How does an antibody hold a surface whose charge changes sign from one patch to the next? This site, on a DUF4873 domain-containing protein from Pseudonocardiaceae, sets a run of arginines and lysines among acidic side chains and exposed nonpolar ones. A group that suits one neighbor can repel another, and any charge taken out of water needs a partner in return.

The target sequence is: MSADDEDGYTGPAQVVVEGTEIAVEVELRGHFQPIDGYYRWYGRIAPNAELDRLCGGRRKKGEIRTPDGSATGELSDPDPWGRYRILGTSTPPFTVPTTLAAVPE

The starting antibody Fv is: VH: EVQLVESGGGLVQPGGSLKLSCAASGFTFSDFYMNWVRQAPGKGLEWVARIEDMIMFYDTYYADSVKDRFTISRDDSKNTAYLQMNNLKTEDTAVYYCARQDPGEGYDFDYWGQGTLVTVSS VL: QTVVTQEPSLTVSPGGTVTLTCGSSTGAITDDDYVNWVQQKPGQAPRGLIGSTSNRFSGTPARFSGSLLGGKAALTLSGVQPEDEAEYYCLLLLFGEDVFGGGTKLTVL

Backbone model:
């Protein structure tokens, strides 16, 4: 039985934008979206001046790397506190817990 | 086939209001972002507003030229996007197009409607 | 204030090759940017051609190709046809808004 409906990762990560790897702090979440049938993940990246410079006010493709995986997403739309939005519609950059581990025969 | 059909354009005096509709068919409307783009007579294209999908909490974005006067909205149960335009000015005179944007495919602006004319004149 | 700049007009002979460019006032356009190309024929609604810099949409003829060239997005038409006479817009995706270039009027003579 699945214990939770919501997956995620909070902690240190790296973002690769414009070929530059930047150490960042992230809060990521994700879940299966019944409407479109894809796994969606999204979250926020703590303010980072190098990220501000590299994005330059543009929506950017960026790779996010956590200890548990990596994925490409869209970097955009920093909030008033400078936290960047990141989202993706592919395999997330973190482990998705299985519901109940199947018992092998 | 994908179709987008705009309606609600017309003649209005400065300071007036109009509400445009963009009726969608031929695709799963709720999976897409919707945009309004306008074109003044003899001029180029100008992006006006975007509304994102439910996954992105229906977040909205506006060009500075229309911010606080225009409101984009959507009703996924009716497959329709809307643009409420208030305090209209003569420089808002344009053909208004709706365009869908695919968040699953590079945020591409792939399909456009045929447009509806808004004329703001005394 | 990001300004997206395109050539105002270009002329090409039928069967010829022409490249339209799209530059940004805020620096080079790279593979990590989101760029679309849109065609508008005289008296018609716009039509999407290319997204993600180089990805042709369904129905876009193979003679249209998108690329990066010298820090700009580029649209190349090879073997231009008379029906390609149109205005071509690039669109750059920014934070909080999106910006069209001024458009390039392509004349086929």

Binder residues are marked HC or LC for the heavy or light chain, unmarked residues are the target's, and numbering is sequential along each chain. All structures and outcomes here are predictions from a model, untested by experiment.

What does the swap HC Q101E do in CDR-H3, where the glutamine has no lasting contact with the target? It is predicted to be helpful and joins the running best. The glutamate forms a salt bridge with R59, which likely explains the gain, since the side chain acquires a charge with little change in shape.

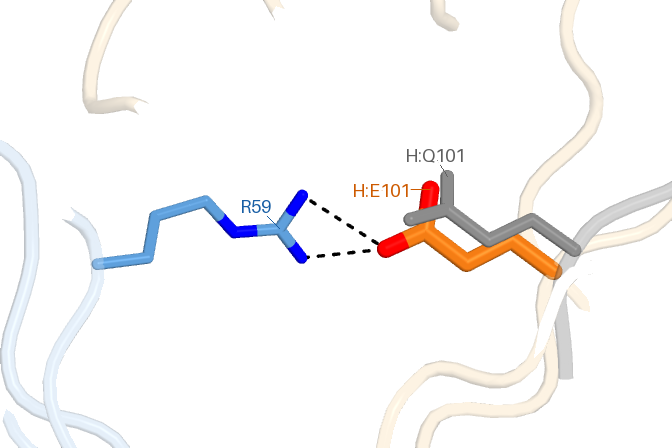
HC Q101E beside R59, with the old side chain gray, the new one orange and target residues blue. Throughout, dashed lines are the polar contacts of just the one model drawn; the description keeps to bonds found in a majority of the models.

In CDR-L1, LC G27 hydrogen-bonds to R58 through its backbone, so how does LC G27W fare? The variant is predicted to bind much more weakly. Tryptophan lies against R58, but the hydrogen bonds to that arginine from LC positions 24, 26, 27 and 28 vanish. The bulky ring probably disturbs the loop's fit around it.

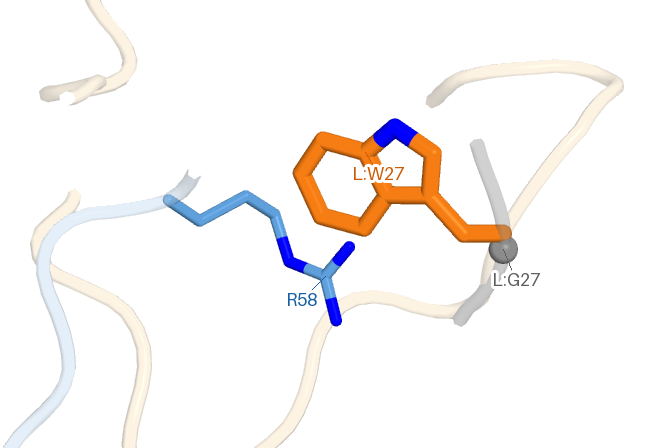
LC G27W beside R58.

LC F95 in CDR-L3 touches G57 through R59, S76 through P78, and Y84. What does a hydroxyl add, in LC F95Y? The prediction hardly moves, and phenylalanine stays. Tyrosine keeps a backbone hydrogen bond with G57 but loses contact with R58, R59 and Y84; a new bond from the LC L94 backbone to R59 may compensate.

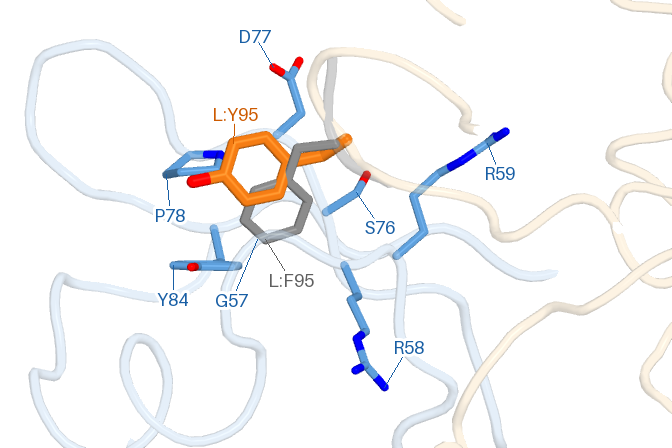
LC F95Y among G57, R58, R59, S76, D77, P78 and Y84.

What about HC D31S, which replaces a CDR-H1 aspartate that hydrogen-bonds to Q33 and sits near D36? This design is predicted to bind more tightly and becomes the running best. Serine touches and hydrogen-bonds to D36, while its backbone bonds to R40. Relief of repulsion between the acids is the likely benefit.

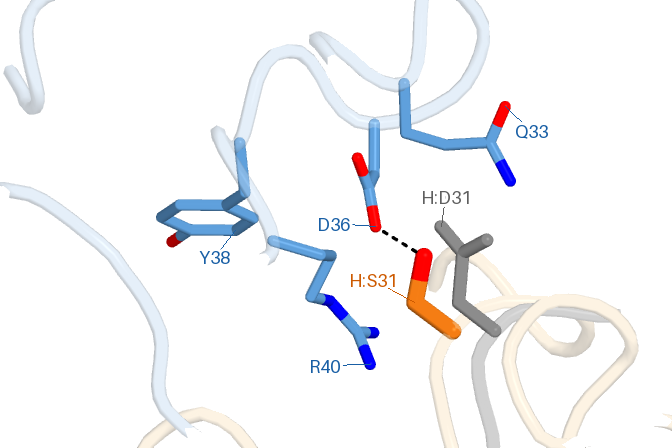
HC D31S with Q33, D36, Y38 and R40.

LC D33 in CDR-L1 lies near the acidic E18 and forms salt bridges with R58 and K60. What follows from reversing its charge with LC D33K? The swap is predicted to be very harmful and is dropped. No reliable pose emerges, but presumably lysine trades the salt bridges for repulsion.

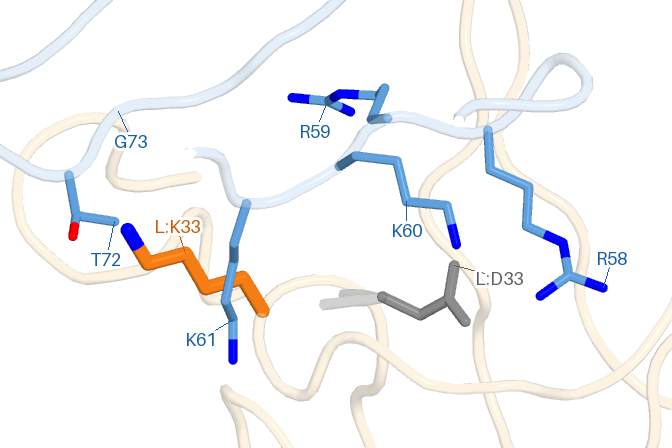
LC D33K laid onto the earlier design's pose, near R58, R59, K60 and K61.

Does HC S31N change matters, given serine's bonds to D36 and, through its backbone, R40? It is predicted to be harmless but no improvement, so serine remains. Asparagine also hydrogen-bonds to D36, suggesting that another neutral side chain can serve.

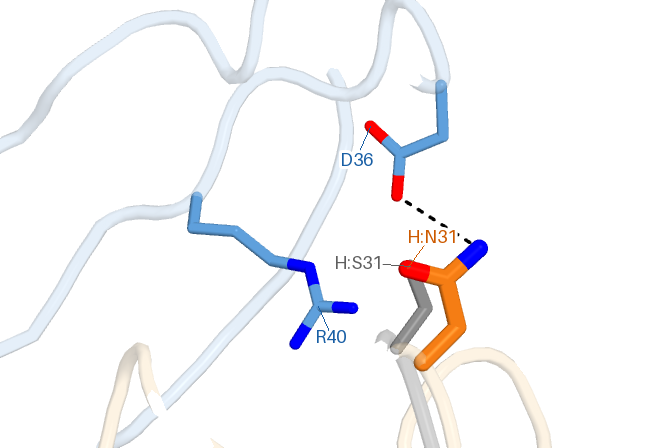
HC S31N with D36 and R40.

HC D59 in CDR-H2 sits near the like-charged D77, while LC F95 now touches G57 through R59, S76, P78 and Y84. What comes of HC D59L + LC F95I? The pair is predicted to be helpful, and both enter the running best. Leucine only grazes D77 and R85; isoleucine keeps the G57 backbone bond and contacts with R58, P78 and Y84. Removing an acid beside D77 may help, but this step cannot assign credit to either swap.

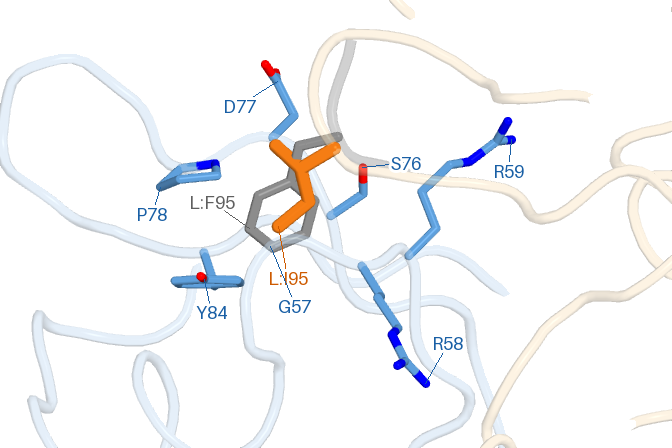
LC F95I among G57, R58, R59, S76, D77, P78 and Y84.

How about LC G27Q + LC D32Y, where the glycine bonds to R58 and the aspartate touches E18 and K61, bonding to their backbones? Predicted binding is about the same, and neither is kept. Glutamine preserves the R58 bond, so glycine appears not to be essential. Tyrosine rests against V17 and E18, bonds to the G19 backbone and retains the K61 bond, perhaps an even trade.

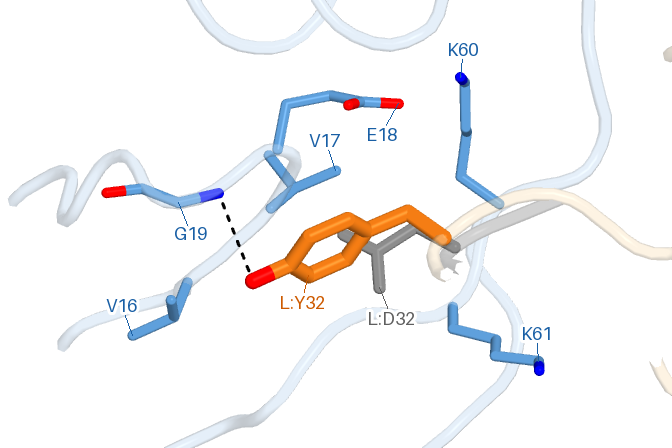
LC D32Y near V17, E18, G19 and K61.

With LC D33 still bridging R58 and K60, what does an uncharged ring do, in LC D33Y? Much weaker binding is predicted, and aspartate stays. Again there is no trustworthy pose. Since neutral and positive replacements both suffer, the lost salt bridges are the likely common cause.

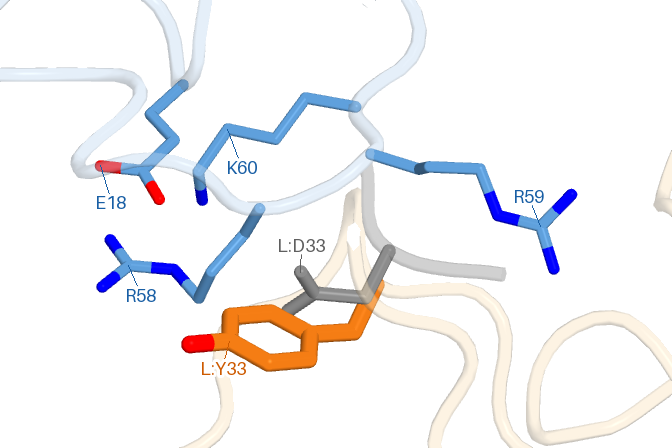
LC D33Y with E18, R58, R59 and K60.

HC Y107 in CDR-H3 hydrogen-bonds to E74 and leans on both E74 and L87. Where does HC Y107L leave the design? About level in the prediction, so tyrosine is retained. Leucine keeps only the packing against E74, which suggests that the hydrogen bond and the L87 contact are dispensable.

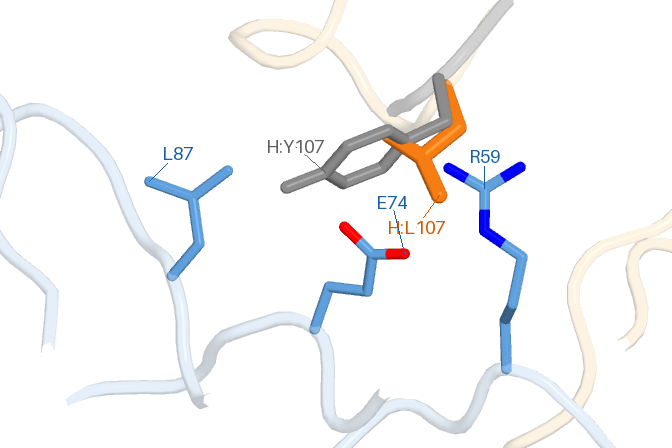
HC Y107L with R59, E74 and L87.

What happens with LC L94Y, at a CDR-L3 leucine resting on R58? This step is predicted to be neutral and is not adopted. Tyrosine keeps the contact and adds a hydrogen bond to R58, which may merely replace one made with water.

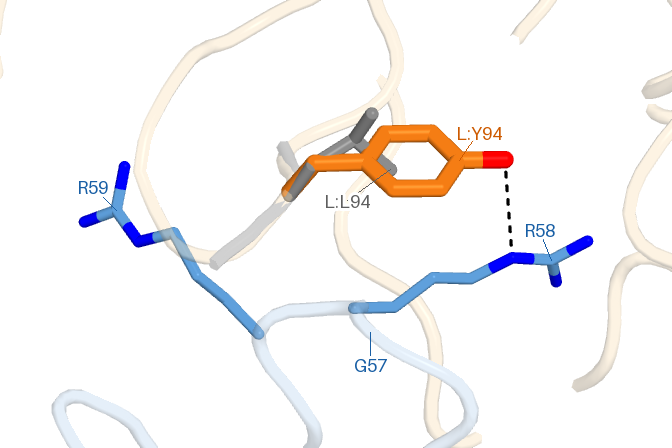
LC L94Y with G57, R58 and R59.

LC A28 bonds to R58 through its backbone, so does the size of LC A28Y matter? The swap is predicted to be harmless, with no gain, and alanine stays. The backbone bond survives and the ring adds no contact, probably because it points away from the target.

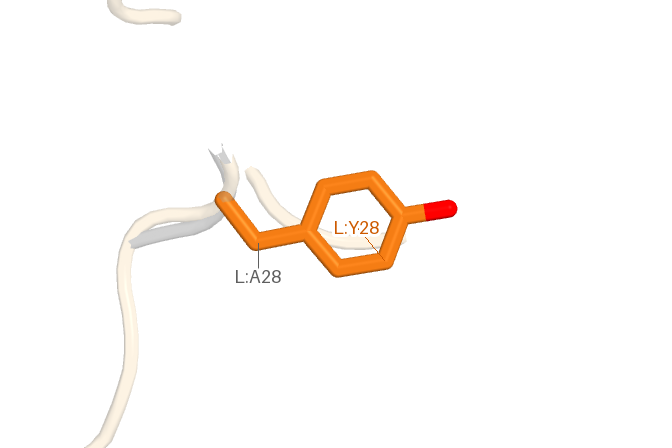
LC A28Y, with no target residue close enough to be drawn.

And LC I29R next door, where isoleucine just brushes R58? This one is predicted to be strongly harmful and is discarded. The new arginine presses against R58, which loses its hydrogen bonds from LC S24 and LC T26. Repulsion is a plausible cause, though isoleucine may also support the loop's shape.

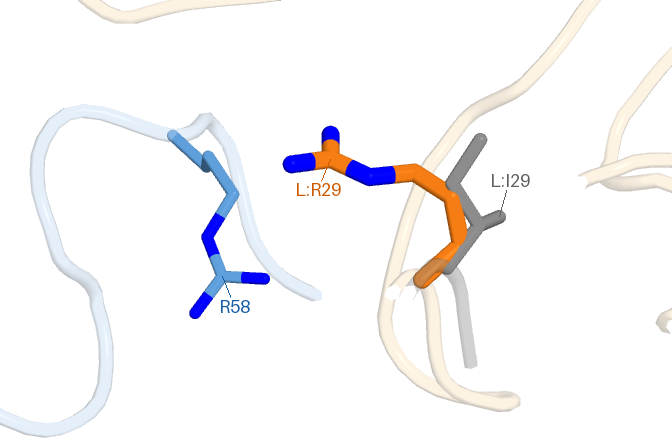
LC I29R beside R58.

LC Y34 in CDR-L1 lies against R59, K60, K61 and E74. What does removing its hydroxyl with LC Y34F do? Predicted binding is essentially unchanged, and tyrosine remains. Phenylalanine touches the same residues, so the ring seems to do the work.

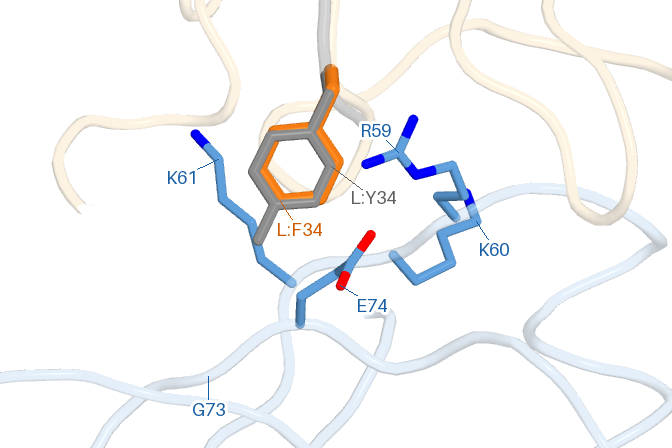
LC Y34F with R59, K60, K61, G73 and E74.

What does LC D32Y do alone, replacing the aspartate beside E18 and K61? It is predicted to make little difference and is left out. Tyrosine again meets V17, E18 and the G19 backbone, and the backbone bond with K61 persists. Evidently, removing an acid near another acid does not always pay.

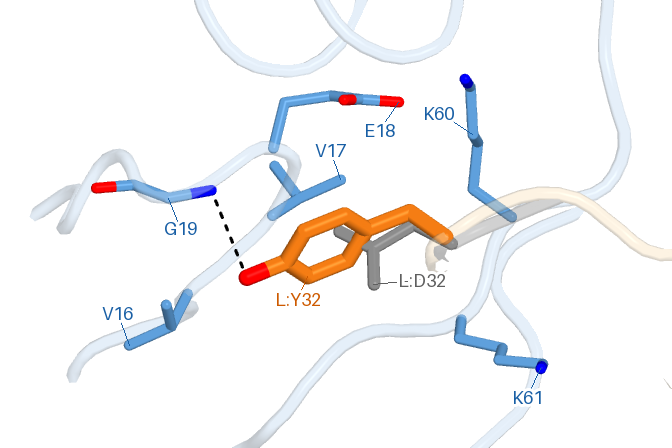
LC D32Y with V16, V17, E18, G19, K60 and K61.

HC S31 touches and hydrogen-bonds to D36, so how does the nonpolar HC S31V compare? It is predicted to bind about as well, and serine stays. Valine touches D36 without that bond, while its backbone bonds to R40. With serine, asparagine and valine level, the earlier gain probably comes from losing the charge.

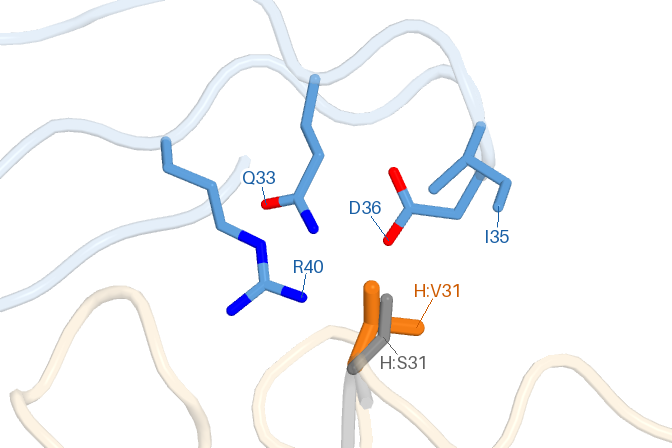
HC S31V with Q33, I35, D36 and R40.

The overall best design carries HC D31S + HC D59L + HC Q101E + LC F95I. It has a confidently modelled interface and is predicted to bind much more tightly than the start.

Its sequence is: VH: EVQLVESGGGLVQPGGSLKLSCAASGFTFSSFYMNWVRQAPGKGLEWVARIEDMIMFYLTYYADSVKDRFTISRDDSKNTAYLQMNNLKTEDTAVYYCAREDPGEGYDFDYWGQGTLVTVSS VL: QTVVTQEPSLTVSPGGTVTLTCGSSTGAITDDDYVNWVQQKPGQAPRGLIGSTSNRFSGTPARFSGSLLGGKAALTLSGVQPEDEAEYYCLLLLIGEDVFGGGTKLTVL

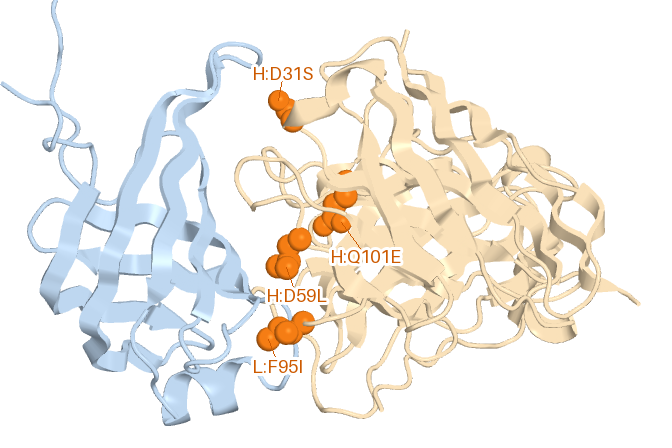
The whole final complex, with the target pale blue, the binder pale orange and side chains that differ from the start as orange spheres.

What, then, does this target want? Along its basic stretch, the predictions favor well-placed acids: LC D33 against R58 and K60, and HC E101 against R59. They also favor a CDR-L1 that keeps its hydrogen bonds around R58, with either aromatic ring tried at LC 34. At LC 95, isoleucine or an aromatic ring can cover G57 and P78. Near the target's acids, they favor a neutral residue at HC 31, and leucine at HC 59 together with isoleucine at LC 95.

HC I55 and HC M56 supply nonpolar contact around Y42, and HC E52 and HC D53 pair with R85 and R40 respectively, though no step probes them. Added tyrosines at LC 28, LC 32 and LC 94 bring no predicted gain. Above all, the predictions argue against losing the acid at LC 33, placing arginine at LC 29, or crowding R58 with tryptophan at LC 27.